Scientist: What is the target here?

Colleague: A response regulator homolog from Myxococcus xanthus, possibly just one domain of the protein. Response regulators are bacterial signalling proteins, typically switched by phosphorylation. The binder is a 63-residue minibinder.

Scientist: These are the sequences we start from.
Target: GSHMSKKILIVESDTALSATLRSALEGRGFTVDETTDGKGSVEQIRRDRPDLVVLAVDLSAGQNGYLICGKLKKDDDLKNVPIVIIGNPDGFAQFRKLKAHADEYVAKPVDADQLVERAGALIGFPE
Starting binder: MTKKEQKEKDLRDLKKFKKGLEKSIREAVKHAKGTPEDMKDIRELKKLRDEVNKEILKIILNQ

Structure prediction before any mutation:
Amino acid sequence: GSHMSKKILIVESDTALSATLRSALEGRGFTVDETTDGKGSVEQIRRDRPDLVVLAVDLSAGQNGYLICGKLKKDDDLKNVPIVIIGNPDGFAQFRKLKAHADEYVAKPVDADQLVERAGALIGFPE
Amino acid sequence: MTKKEQKEKDLRDLKKFKKGLEKSIREAVKHAKGTPEDMKDIRELKKLRDEVNKEILKIILNQ
């Protein structure tokens, strides 16, 4: 029923932004985990099986959300996990062409309400 | 927007995308610990940058 949550993982180095997005998503009943570790996120996703991943393009230490998205979409076990990319929109069109498969793209600065609506459209809001 | 204006916008966007990838590559090299995984990540970033370069060249050569 409506108490069964849907899980979202936020992969974002900006912890203030991540917390804002977490609060907005939790306000609609999603269960939300956060990580700043892009590299470790692939194994975290395999282990925890979130229903949606919100993935920042620009991550710390040279980690890059487009690369992580590519790793997820090439993995037969994880390729069906919906991904929302958040970042500077200048790469969105080319990434769709070169390494397509992110399910939605949201430009920074992120409108938290827009992100919530995109998440609901992809995986449904919790009952 | 004219065809010329659209090409100029596409070039600007691609160049910004490439610049971001080059920054990611430099930072990944700086933080690499020499593991096979680190080297694979750097190689995949370079592959993506090279694909973006191919797109830039297509636009330039079609002018």

Colleague: One caution first: the structures are models, and every verdict here comes from predicted interface scores, not from measured affinities. Whether any of these designs really binds is unknown.

Scientist: What does the site look like?

Colleague: It mixes grease and charge. The target offers Y66, L67, F95 and L98 as hydrophobic surface, with lysines K39, K71, K74 and K97 around them. N64 and Q94 are polar, and D90 is acidic. The binder lays two helices on this. In the starting model, helix 1 places F17 against the target's Y66, G91 and Q94, while S24 hydrogen-bonds to N64. Helix 2 supplies acids: D38 pairs with K39, D41 with K71, E44 with K74 and E55 with K97. Its L45 sits against N64 and L67.

Scientist: Start with L21A, then. L21 is on the binder's helix 1, only just within reach of the target's N64. What does trimming it do?

Colleague: Predicted binding is reduced. A21 has no reliably modelled position against the target. Alanine is smaller and less greasy, so lost hydrophobic bulk is a plausible reason, though L21 had so little contact that the interface alone doesn't explain the drop. The starting design remains the parent.

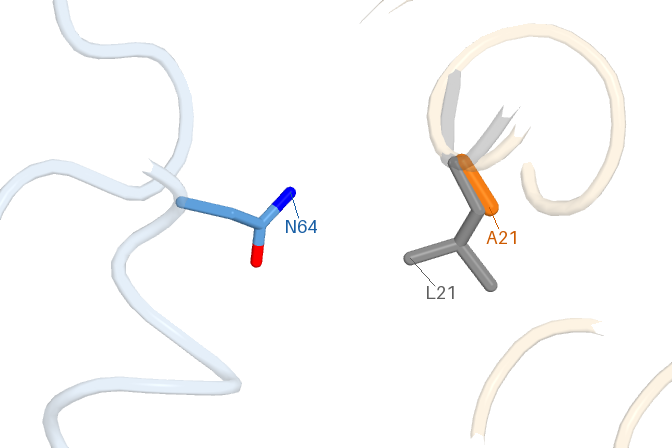
L21A on the binder, with the old side chain in gray, the new one in orange and the target's N64 in blue. Only one of the repeated predictions is pictured each time, with dashes for its possible hydrogen bonds; only those that persist from model to model count as bonds in the text.

Scientist: Next is L14Q, also on helix 1. L14 rests against the target's Q94, and the mutation swaps a greasy side chain for a polar one.

Colleague: By the score, this mutant is level with the parent. Q14 keeps only a marginal contact with Q94. Perhaps a polar side chain is acceptable beside a polar target residue, which would offset the looser fit. The parent stays as it was.

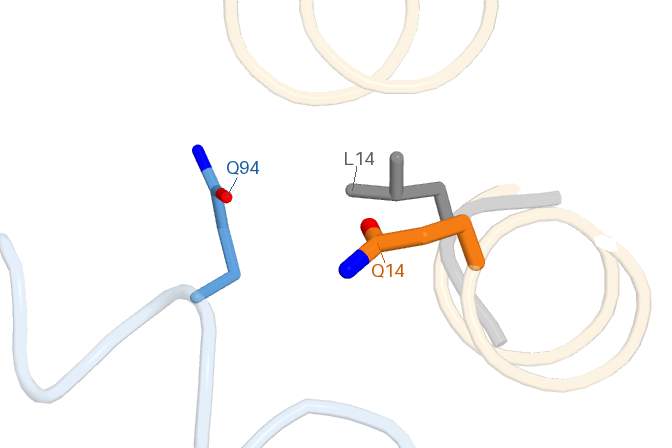
L14Q on the binder, beside the target's Q94.

Scientist: What about K15E? It reverses a charge on helix 1, but K15 has no lasting contact with the target.

Colleague: Predicted binding is unchanged. E15 finds no lasting contact either, so the likely reading is that this side chain lies outside the interface. The mutation isn't carried forward.

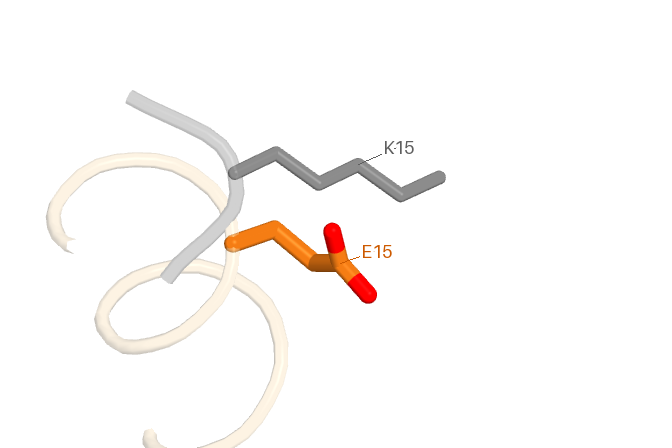
K15E on the binder, with no target residue close enough to be drawn.

Scientist: Then E37D, near the start of helix 2. E37 makes no consistent contact, and the mutation keeps the negative charge on a shorter side chain.

Colleague: Here too the score hardly moves, even though D37 gains a salt bridge with the target's K39. The binder's D38 already pairs with that lysine, so a second acid may add little. Elsewhere, the binder's D13 now has its like charge close to the target's D90. The parent is still the starting design.

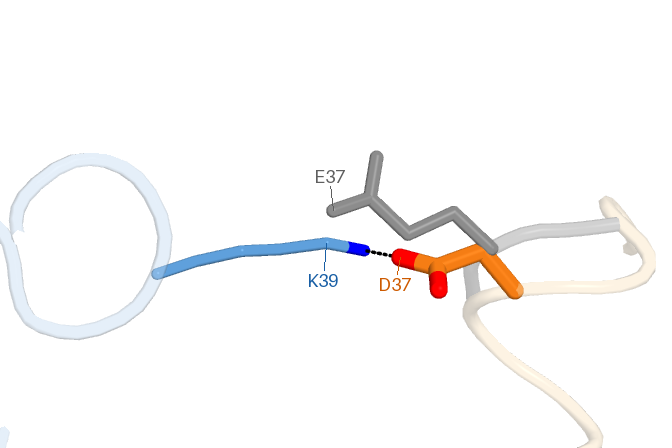
E37D on the binder, with the target's K39.

Scientist: E55D is the same kind of shortening, further along helix 2. This time the glutamate has a job, a salt bridge with the target's K97.

Colleague: No real change in the predicted outcome. D55 gives up K97 and hydrogen-bonds to the target's Q94 instead. One polar contact replaces another, which may be why the two come out even. The parent doesn't change.

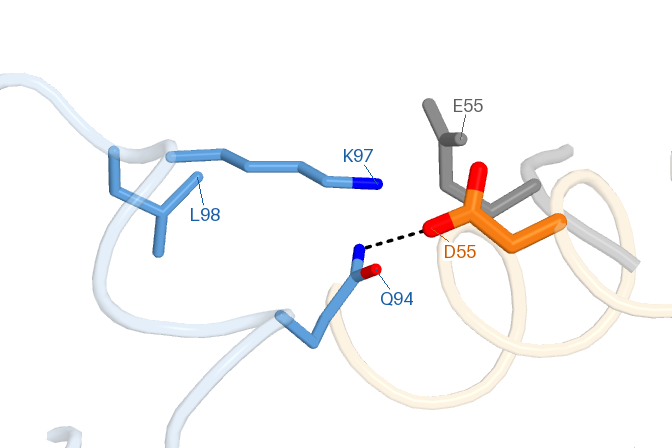
E55D on the binder, near the target's Q94, K97 and L98.

Scientist: Now A28M on helix 1. A28 is a small residue that only grazes the target's A61 and G62. What happens with a long, flexible side chain there?

Colleague: The predicted effect is strongly positive, and this mutant becomes the new parent. M28 lies against the target's Q63 and L67. A longer hydrophobic side chain can cover surface that alanine is too short to reach, which probably accounts for much of the gain. Around it, the binder's E55 also settles on Q94, while E44 loses its contact with L67.

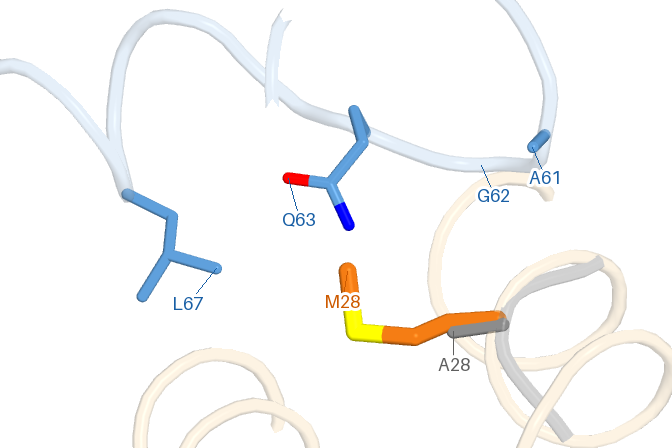
A28M on the binder, with the target's A61, G62, Q63 and L67.

Scientist: With M28 in place, consider R49M. R49 is on helix 2 and has no stable contact with the target, so the mutation trades a positive charge for a neutral, greasy side chain.

Colleague: The mutant is inferior by the score. M49 doesn't engage the target either, so the contacts leave this result unexplained. The parent keeps R49.

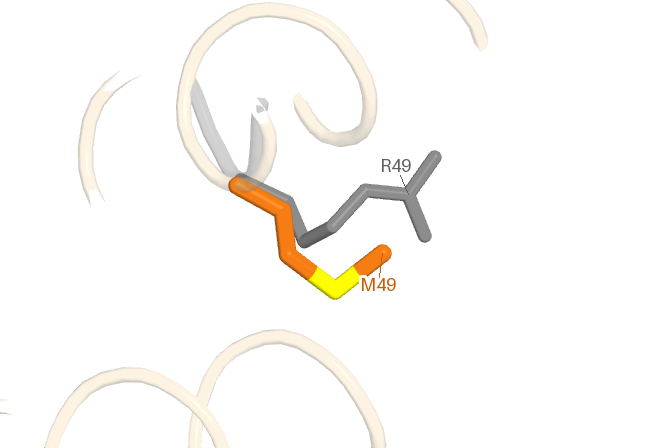
R49M on the binder, with no target residue close enough to be drawn.

Scientist: L45F is more central. L45 on helix 2 sits against the target's N64 and L67, and phenylalanine would be larger and aromatic.

Colleague: Predicted binding is greatly reduced, although F45 holds on to N64 and L67 and adds Y66. The cost shows up next door, where the binder's M28 loses both Q63 and L67. The bulkier ring may be crowding methionine out of a shared patch. L45 stays in the parent.

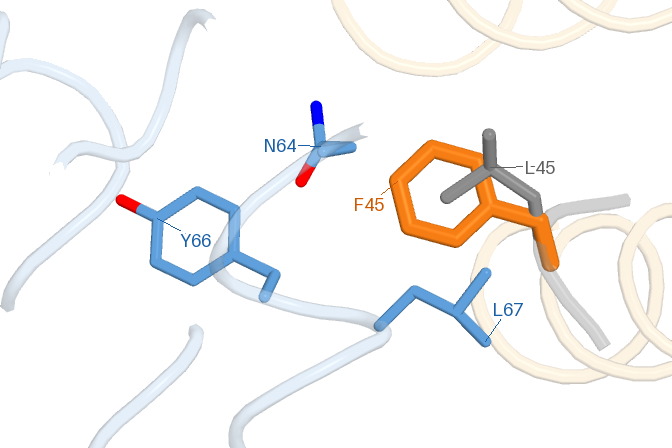
L45F on the binder, with the target's N64, Y66 and L67.

Scientist: And I59A, near the end of helix 2? I59 has no lasting contact with the target, and the mutation removes most of its side chain.

Colleague: This one is superior by the score, by a clear margin, and it becomes the parent on top of A28M. A59 makes no target contact either, so the interface can't tell us why. An effect within the binder itself is possible, but the contacts don't show it.

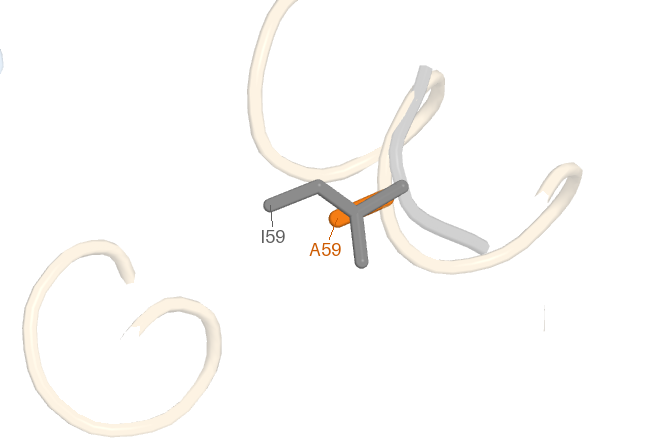
I59A on the binder, with no target residue close enough to be drawn.

Scientist: Then V52M, on the same helix. V52 is just brushing the target's Q94, and methionine is longer.

Colleague: A large negative effect is predicted. M52 has only faint contact with Q94 and L98, so the extra length earns little. Meanwhile F17 on helix 1 loses its contact with the target's D90, although E44 regains L67. Perhaps the larger side chain disturbs a snug fit. The parent keeps V52.

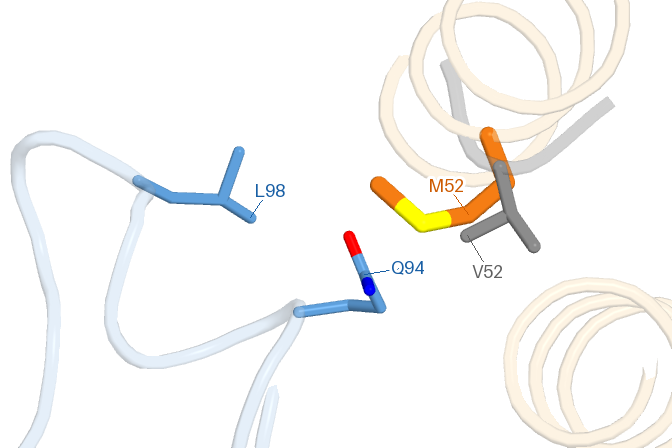
V52M on the binder, near the target's Q94 and L98.

Scientist: Does R49M look any different now that the parent carries A59? R49 still has no stable contact with the target.

Colleague: It comes out far below the parent, a heavier loss than before. M49 again touches nothing consistently, and F17 loses D90. That points to an indirect effect, but the contacts don't give its cause. R49 stays.

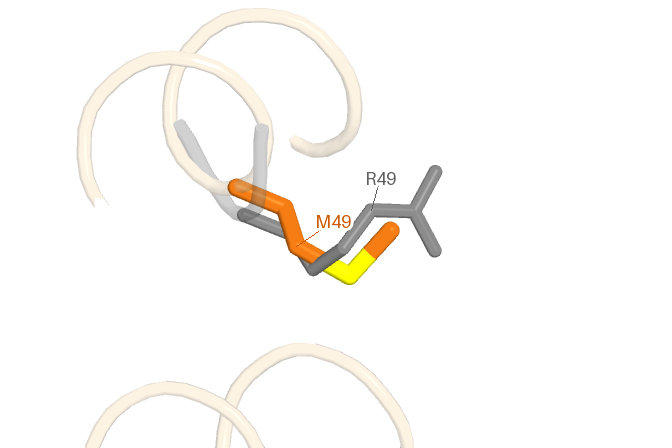
R49M on the binder in the parent with M28 and A59, with no target residue close enough to be drawn.

Scientist: D41E keeps the charge and lengthens the side chain. D41 on helix 2 touches the target's L67 and forms a salt bridge with K71.

Colleague: Predicted binding falls sharply. E41 keeps the K71 salt bridge but loses L67. The rest of the interface shifts too: D13 and F17 both lose D90, and M28 loses Q63, while F17 gains F95 and E44 gains L67 and K71. The charge is the same, so the added length is the likely problem. The parent keeps D41.

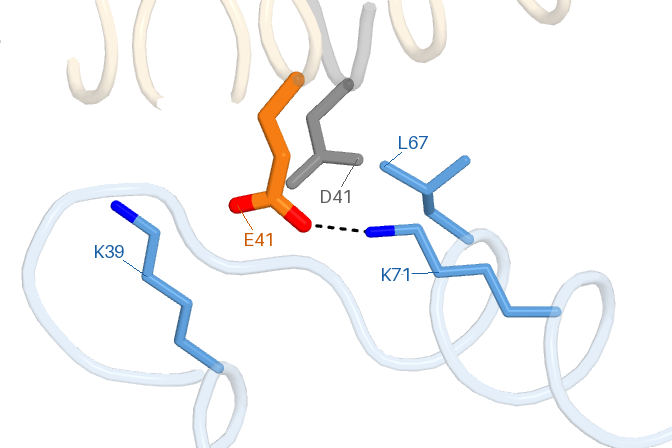
D41E on the binder, with the target's K39, L67 and K71.

Scientist: K33G is in the loop between the helices. K33 has no steady partner on the target.

Colleague: The two designs are indistinguishable by the score. G33 makes no target contact either, so this position probably lies clear of the interface. The mutation is not adopted.

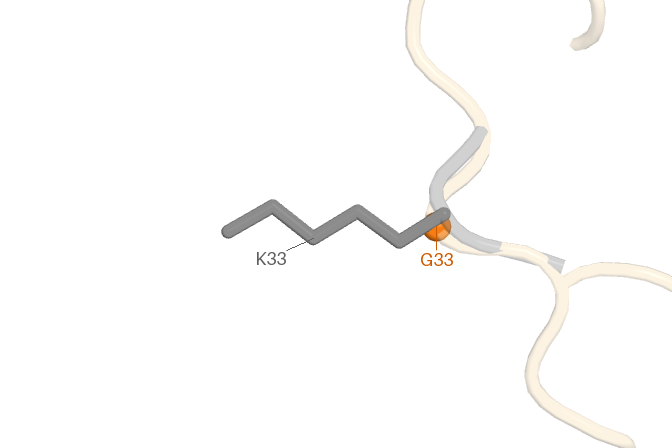
K33G in the binder's loop, with no target residue close enough to be drawn.

Scientist: Now F17H on helix 1. In the current parent, F17 touches the target's Y66, D90, G91 and Q94. Histidine is still aromatic, but polar.

Colleague: Predicted binding is improved, and H17 joins M28 and A59 in the parent. All four contacts remain, and H17 adds a hydrogen bond to Q94. A ring that can also hydrogen-bond plausibly suits this mixed surface. On helix 2, L48 now meets Y66, V52 settles on Q94, and E55 forms its salt bridge with K97.

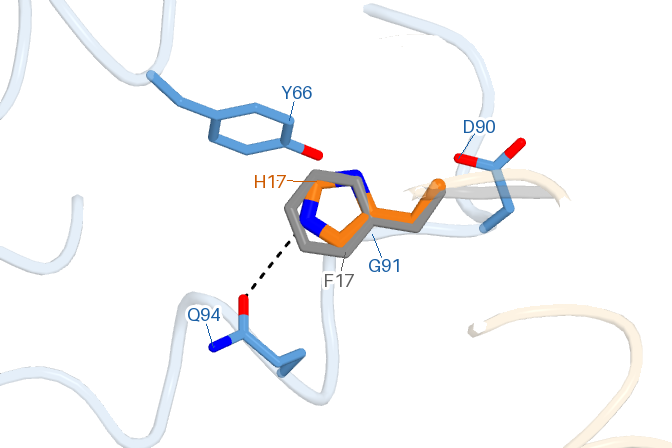
F17H on the binder, with the target's Y66, D90, G91 and Q94.

Scientist: V52 has a firmer contact with Q94 in this parent. How does V52M fare here?

Colleague: Far worse than the parent, as in the earlier background. M52 moves onto the target's F95 and leaves Q94. The binder's S24 loses its packing against N64 and E55 loses K97, though E44 gains L67. The longer side chain again seems a poor fit. V52 stays.

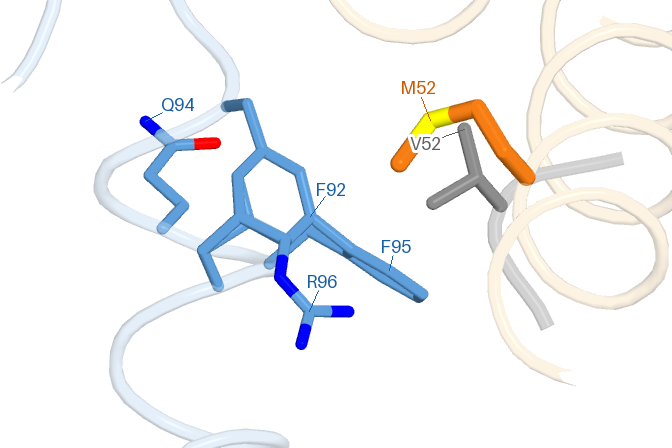
V52M on the binder in the parent with H17, near the target's F92, Q94, F95 and R96.

Scientist: And H17N? It keeps a polar side chain at position 17 but removes the ring that lies against Y66, D90, G91 and Q94.

Colleague: The predicted loss is large. N17 holds only G91, the hydrogen bond to Q94 is gone, and V52 loses Q94 as well. Polarity without an aromatic ring doesn't appear to be enough. The parent keeps H17.

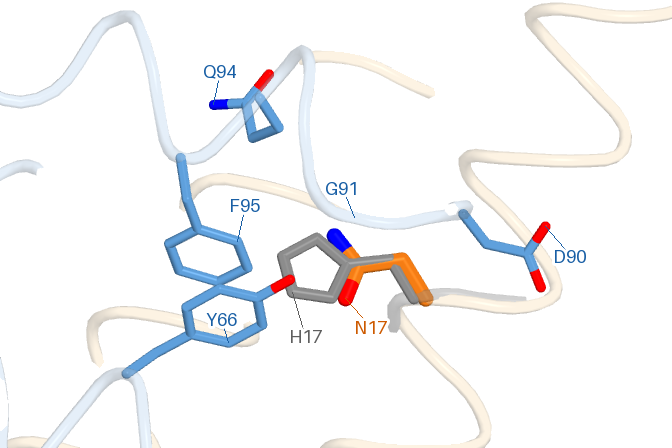
H17N on the binder, with the target's Y66, D90, G91, Q94 and F95.

Scientist: D41E once more, then, in this parent. D41 still touches L67 and pairs with K71.

Colleague: Strongly negative again. E41 keeps K71 but gives up L67, H17 loses its contacts with Q94, and S24 loses its hydrogen bond to N64, although S24 gains G62 and E44 gains L67. As before, the extra length is the likely fault. The parent stands.

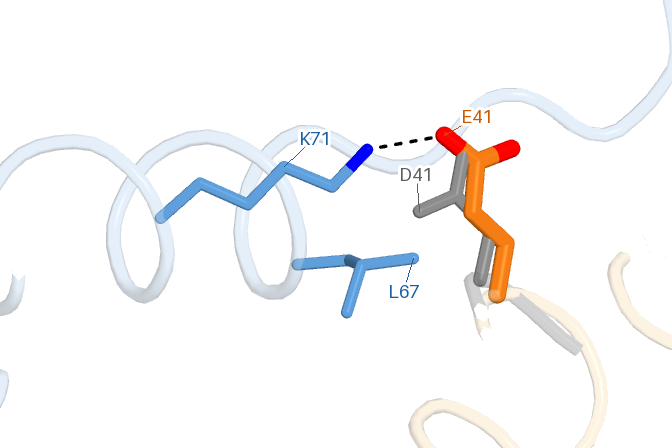
D41E on the binder in the parent with H17, with the target's L67 and K71.

Scientist: So which design finishes on top?

Colleague: The parent carrying A28M, I59A and F17H. It is predicted to be far superior to the starting design, with a confidently modelled interface.
Final binder: MTKKEQKEKDLRDLKKHKKGLEKSIREMVKHAKGTPEDMKDIRELKKLRDEVNKEILKAILNQ

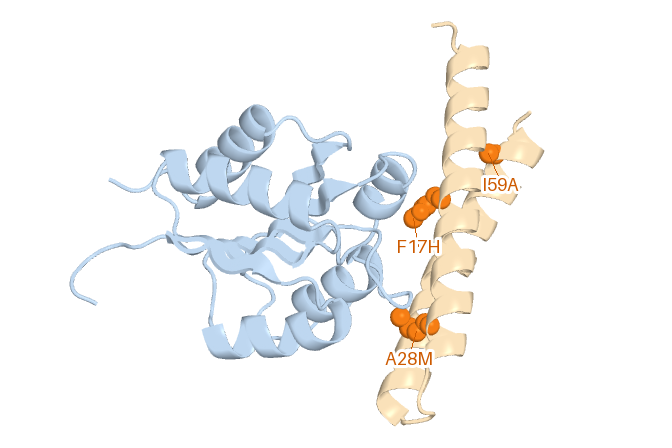
The whole final complex, with the target in pale blue, the binder in pale orange and the side chains that differ from the start as orange spheres.

Scientist: What does this target want from a binder?

Colleague: The predictions favor an aromatic side chain that can also hydrogen-bond at position 17, facing Y66, D90, G91 and Q94. Phenylalanine is serviceable there, but asparagine is not. At 28 they favor a long hydrophobic side chain over alanine.

Scientist: And on helix 2?

Colleague: Compact side chains do best where they were tested: leucine rather than phenylalanine at 45, and valine rather than methionine at 52. Position 41 wants an acid for K71, but aspartate, not glutamate. D38, E44 and E55 also match target lysines; only E55 was varied, and aspartate did equally well there in the starting design.

Scientist: What about positions away from the contacts?

Colleague: Don't assume they are free. Keeping R49 and L21 is favored, as is alanine at 59, for reasons the contacts don't settle. Positions 15 and 33 tolerated their mutations. Above all, avoid adding bulk or length where a side chain already fits, because the losses often appear at neighboring contacts.